The target was an acyl-ACP thioesterase N-terminal hotdog domain-containing protein from Gilvibacter.

Target sequence: MKPQVFEFTVTVASEHIDAQNHVNNLVYLEWCLEAAEKHWSRNATNQLLNEYVWFVLKHEIQYKAQAVLGDQLCLKTWVSSNAGVRSERQYEIYNQNSGKLLVQAKTLWCLLRADSKKPTAIPEEICNLFVDE

Starting minibinder: MLVIEFFQFLDKKGKLKYGVKIEDDNGSHEVELSKEEAKRYFKRFGFPFFENEEEFIDFLENLR

A model of the two together, with the target as the first chain:
Amino acid sequence: MKPQVFEFTVTVASEHIDAQNHVNNLVYLEWCLEAAEKHWSRNATNQLLNEYVWFVLKHEIQYKAQAVLGDQLCLKTWVSSNAGVRSERQYEIYNQNSGKLLVQAKTLWCLLRADSKKPTAIPEEICNLFVDE
Amino acid sequence: MLVIEFFQFLDKKGKLKYGVKIEDDNGSHEVELSKEEAKRYFKRFGFPFFENEEEFIDFLENLR
């Protein structure tokens, strides 16, 4: 069993750019969260989407290089481990043309029951959504 | 390199407080956030935002 890698691409637009003509550092984190949301919603059944929600306990993000207007970026994300109520997700963002690594990040996610908002142990069914054979 | 961590905690009086820790090449520092700032940033970045101490304590008890 290996982690399922979810990928998507974004094109850097003017709304992403700060005063120094580079992508704003918090925008990278927003893209990571978007990727996690898409990966979850693509794989989860409607029942799971209604019964569970994910909240963040911690983000760690490292900026290795910069992106500029018009760059095409490839974002990769996967779940690296699950333990109890916690799931660790990792992200990498590359410049698509050069292959240069721009960002590495980790998020520690917590699974909650949607109705009670209480943390709950991650069912094997959910763990299996994020692995490939 | 920049590392950003958001956090919530109870102070000595039992009041819920909010903050962000920023670590860069010059070191590490923490900035306290107002309740309104935390509400916006926590929601934006996926953190559970608790309005009151009872909800936060219940959440922590279920993390174990």

All structures and binding outcomes here were predicted computationally, and none was measured.

The first variant carried V3I/N62G and was predicted to bind the target far more readily. On the binder's first strand, V3 had only grazed target I61, whereas the longer isoleucine lay against target K58 and E60. In the second helix, N62 had rested on target K118 and P119, and glycine kept just a faint touch with V85 and P119. Better strand packing, relief of crowding at the helix, or both could have been responsible. This variant became the current lead.

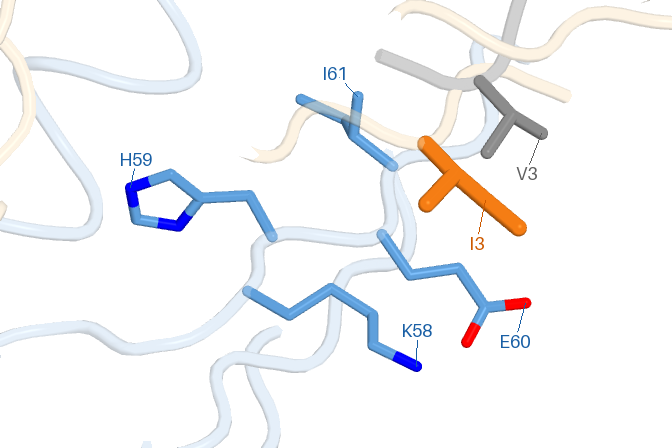
V3I beside target K58, H59, E60 and I61, with the old side chain gray, the new one orange and target residues blue. The close-ups each come from a single predicted structure, whose polar contacts are dashed; the description keeps to bonds found in a majority of the models.

The I4L variant's predicted affinity increased. This first-strand position kept its backbone hydrogen bond with target H59, and leucine added side-chain packing against the same histidine, although binder L2 lost contact with target Y63. Moving the side-chain branch away from the backbone probably gave a better fit. I4L was carried forward.

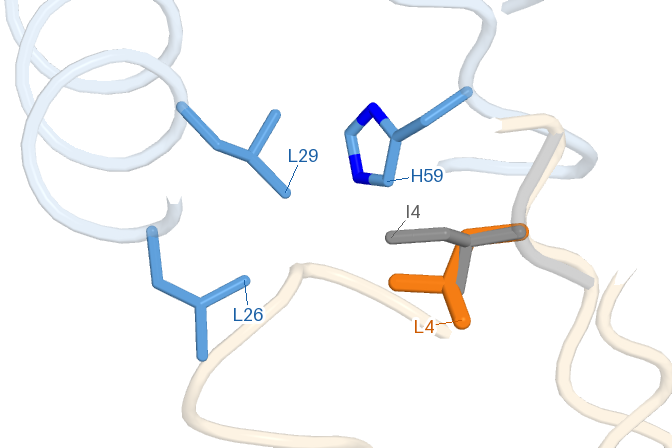
I4L with target L26, L29 and H59.

After D58N, the modelled interface was about as stable as before. Binder D58, in the second helix, had leaned on target K118, while asparagine only brushed K118 and P119. The negative charge apparently mattered little despite the nearby lysine, and the mutation was not kept.

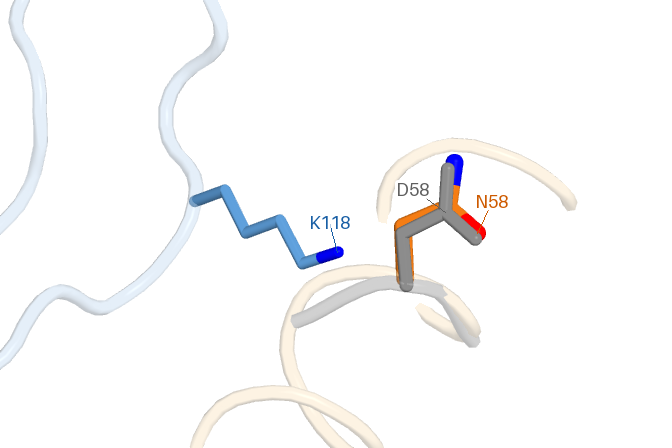
D58N beside target K118.

The expected effect of D58N/G62F on affinity was strongly detrimental. Binder N58 had no lasting contact, while the new phenylalanine settled against target K118 and P119, and binder L63 gained packing with target R86. Since D58N alone had been neutral, G62F was the likely cause. A bulky ring here may have disturbed the seating of the second helix even as it added contact.

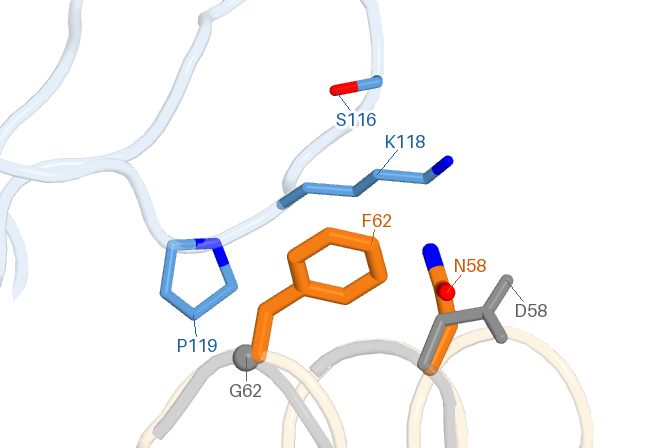
D58N/G62F with target S116, K118 and P119.

Put simply, L2Y was predicted to make the binder stick much less tightly. Tyrosine preserved the first strand's backbone hydrogen bond with target I61 and also reached target Y63. An added aromatic contact would ordinarily look helpful, so the contacts did not explain the loss.

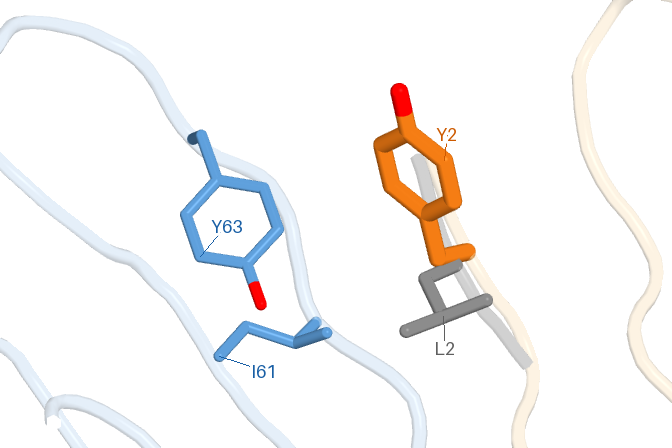
L2Y with target I61 and Y63.

Against the target, K15R performed on par with the current lead in the predictions. Neither lysine nor arginine at this second-strand position engaged the target consistently, and the swap conserved the charge. The lead kept K15.

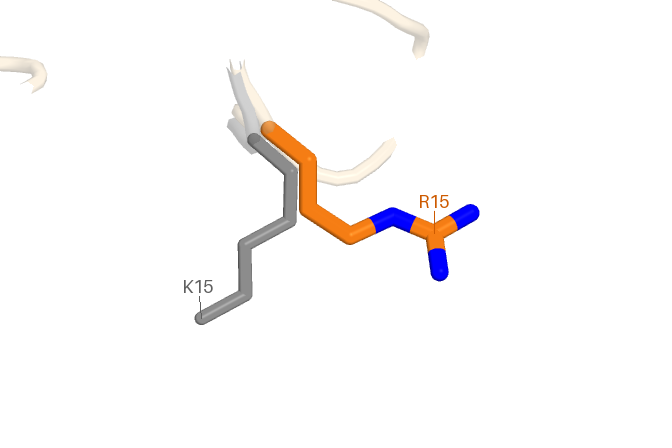
K15R, with no target residue near enough to draw.

With L4M/F50D, the binder was predicted to bind far less readily. Methionine held the backbone hydrogen bond with target H59 but lost leucine's packing there, and aspartate gave up the light touch that binder loop residue F50 had made with target K117. Binder L2 regained target Y63, but binder I3, D58 and L63 lost their packing with target K58, K118 and L57, respectively. The interface seemed to have loosened broadly, and neither mutation could be blamed alone.

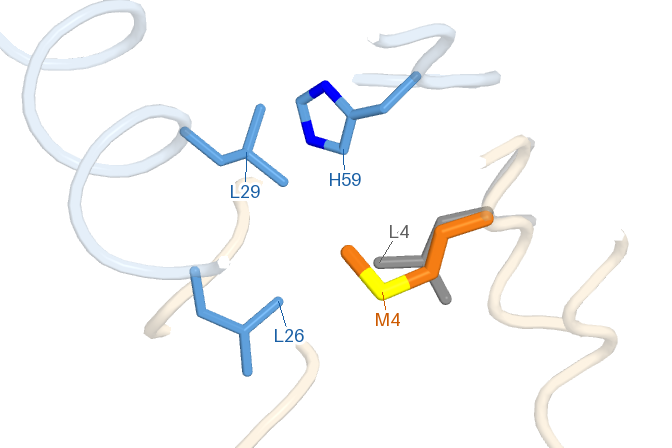
L4M with target L26, L29 and H59.

The L4K variant's computed affinity decreased sharply. Leucine's backbone bond and packing with target H59 gave way to a hydrogen bond from lysine to the backbone of target I61. The binder shifted: its L2, I3 and F45 picked up target N25, L26 and L33, respectively, while L2 lost its backbone bond with target I61 and I3 left target K58 and E60. A charge was probably poorly tolerated near the hydrophobic target residues L26 and L29, at the expense of the strand pairing.

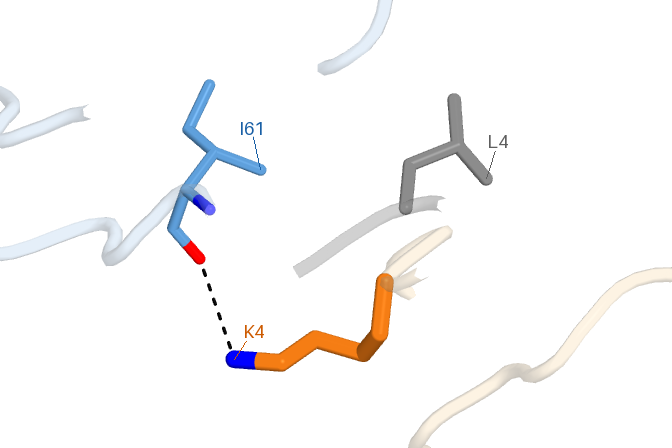
L4K with target I61, the old binder overlaid on the new pose.

The modelled interface after L2K was much less stable. Lysine retained the backbone hydrogen bond with target I61, and the contacts offered no clear cause. Taken with L2Y, this suggested that binder position 2 suited an aliphatic side chain better than a charged or large aromatic one.

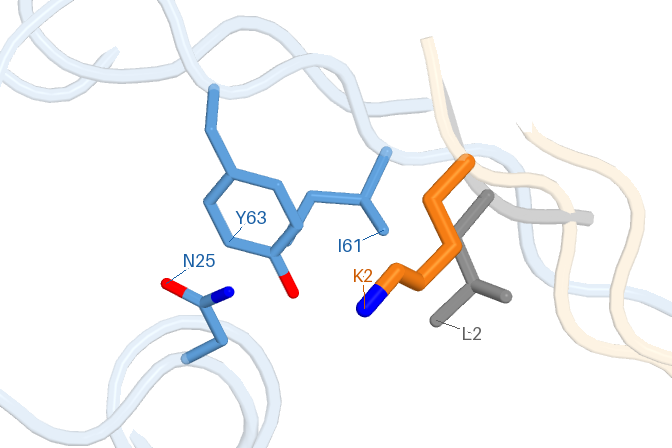
L2K with target N25, I61 and Y63.

The predicted effect of M1Y/F45D on affinity was severely detrimental. In the current lead, the binder's terminal M1 lay against target Q62, while F45 in its first helix covered target L26 and L29 and made a backbone hydrogen bond to H59. The variant could not be placed reliably on the target, so its contacts were unknown. Putting a carboxylate against leucines was a plausible cause, though M1Y may have contributed.

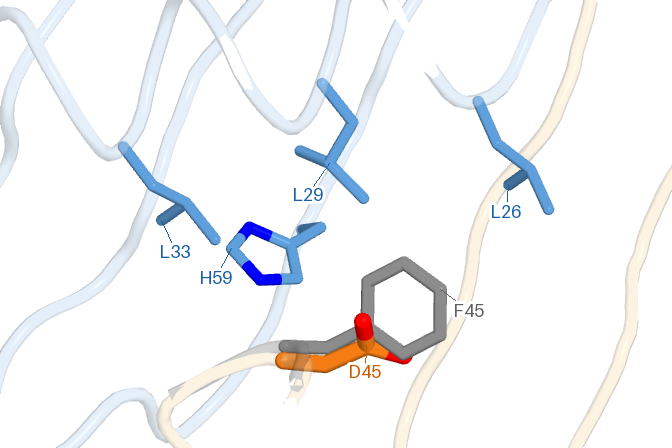
F45D with target L26, L29, L33 and H59.

In short, F45Y/L63F was expected to make the binder hold on far less tightly. Tyrosine kept target L29 and the backbone bond to H59 but lost L26. Near the end of the second helix, binder L63 had nestled against target L57 and P119, with a backbone hydrogen bond to R86. Phenylalanine spread over target V85, R86, C110 and P119, giving up L57 and that bond. Either enlargement might have spoiled a close fit.

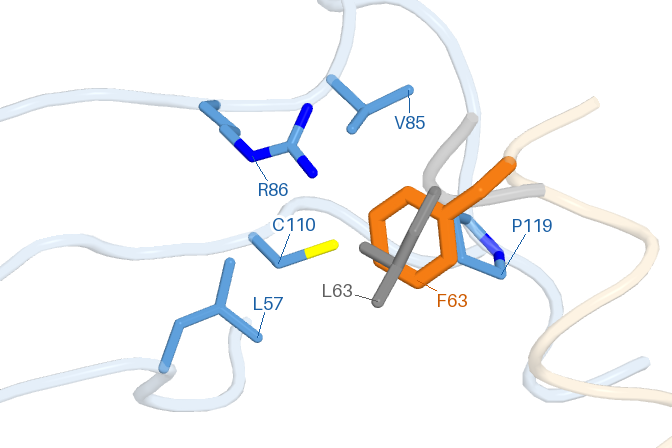
L63F with target L57, V85, R86, C110 and P119.

Against the target, R44K/G46W was predicted to perform worse than the current lead. Lysine preserved the first helix's salt bridge with target E30. In the following loop, tryptophan kept glycine's backbone hydrogen bond with target V56 and added packing against target L33, E37, V56 and W109. The loss was not evident from these contacts; the loop may have needed glycine's backbone freedom, or arginine may have been the better partner for E30.

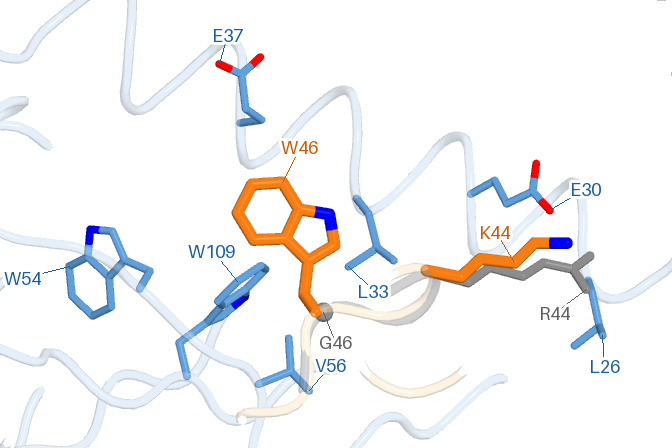
R44K/G46W with target E30, L33, E37, V56 and W109 among the residues drawn.

Carrying G62V/L63T, the binder was expected to bind much less readily. Valine pressed on target P119, which glycine had only skimmed. Threonine retained P119 and the backbone bond to target R86 but no longer reached target L57. Lost hydrophobic packing could have hurt, as could placing adjacent β-branched residues in a helix.

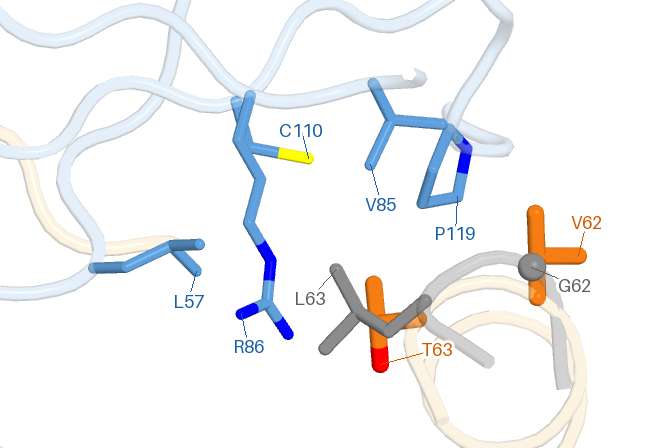
G62V/L63T with target L57, V85, R86, C110 and P119.

The F59Y variant's predicted affinity increased. In the binder's second helix, tyrosine sat against target L112 and P119 just as phenylalanine had, so no new contact accounted for the gain. The hydroxyl perhaps suited the more polar surroundings near target K117 while the ring preserved the packing. This variant became the current lead.

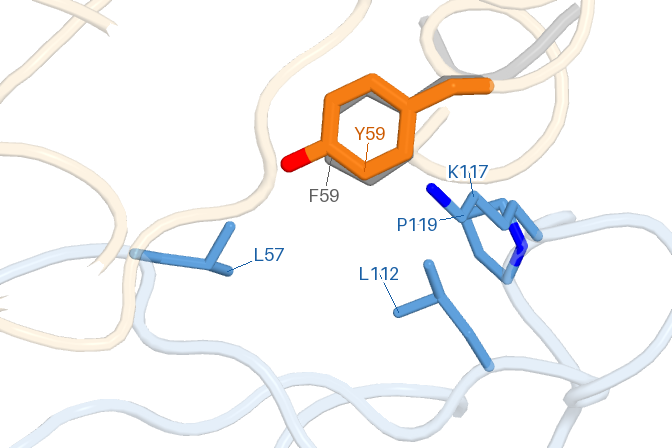
F59Y with target L57, L112, K117 and P119.

After R44I/P48R, the computed interface was far less stable. Isoleucine could not form R44's salt bridge and scarcely reached target E30 and L33. In the binder loop, arginine kept proline's contact with target F55, added L112 and K117, and hydrogen-bonded to the K117 backbone. Elsewhere, binder L4 lost its packing with target H59 and binder L2 regained target Y63. Losing the salt bridge, the proline or both apparently outweighed the additions.

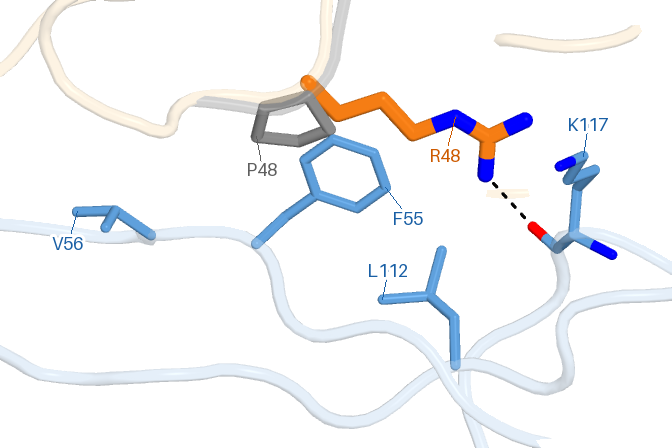
P48R with target F55, V56, L112 and K117.

The expected effect of F7W/E55D on affinity was strongly detrimental. Binder position 7, on the first strand, had no persistent target contact with either ring. In the second helix, E55 had just grazed target S116, and the shorter aspartate lost even that. So small a change did not explain the result, which may have reflected an effect on the binder's own fold.

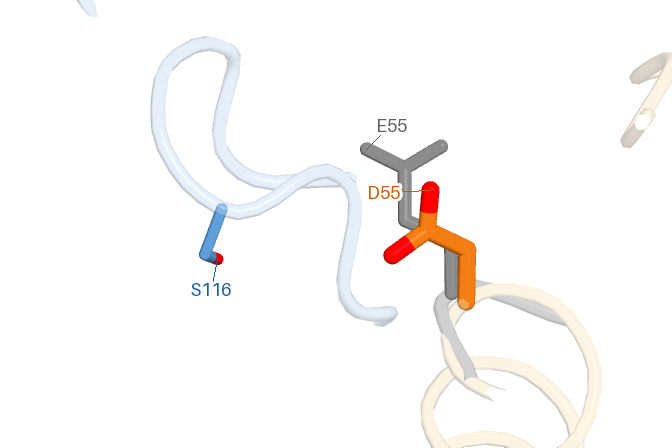
E55D beside target S116.

Put simply, P48L was predicted to make the binder stick far less tightly. Leucine lay against target F55 as proline had, and binder E5 gained packing with target K58. Since the arginine-bearing variant had also kept F55 and fared poorly, proline's value probably lay in holding the loop's shape.

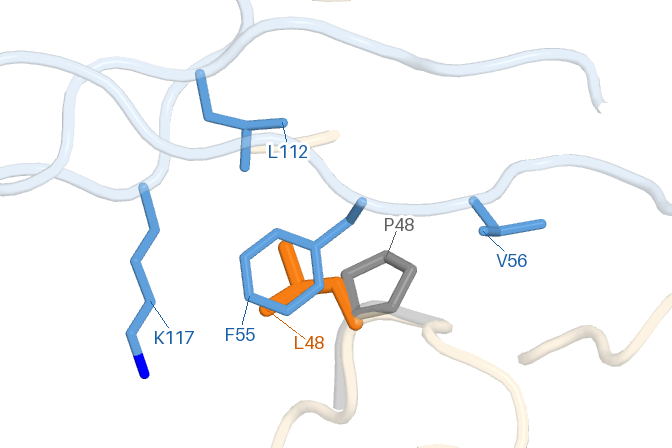
P48L with target F55, V56, L112 and K117.

The best design overall was V3I/I4L/F59Y/N62G, predicted to bind far better than the starting minibinder and with a confidently modelled interface.

Final sequence: MLILEFFQFLDKKGKLKYGVKIEDDNGSHEVELSKEEAKRYFKRFGFPFFENEEEFIDYLEGLR

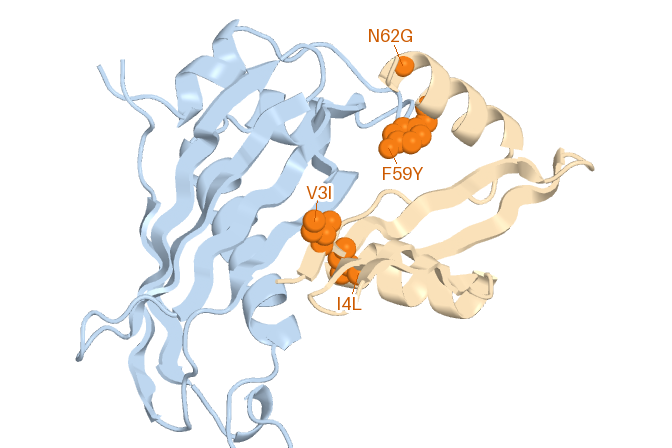
The final complex, with the target pale blue, the binder pale orange and the side chains changed by V3I/I4L/F59Y/N62G as orange spheres.

The predictions favored a binder whose first strand paired with the target's, through backbone bonds from binder L2 and L4 to target I61 and H59. Leucine did best at both positions, with isoleucine between them lying on target K58 and E60. In the first helix and following loop, the favored design kept R44 paired with target E30, F45 on target L26 and L29, G46 bonded to target V56, F47 across target V56 to H59, and P48 on target F55. In the second helix, it placed tyrosine at 59 against target L112 and P119, glycine at 62, and leucine at 63 against target L57 and P119. Support for binder positions 3, 44 to 46, 62 and 63 came from combined mutations, and F47 was never varied.

The predictions argued against lysine at binder positions 2 and 4, tyrosine at 2 and replacing P48, and more tentatively against a charge at 45, bulk at 46 or 62, and losing the salt bridge at 44. Larger side chains often touched more of the target in variants that fared worse, and the predicted gains came with modest changes that preserved the backbone pairing and hydrophobic packing.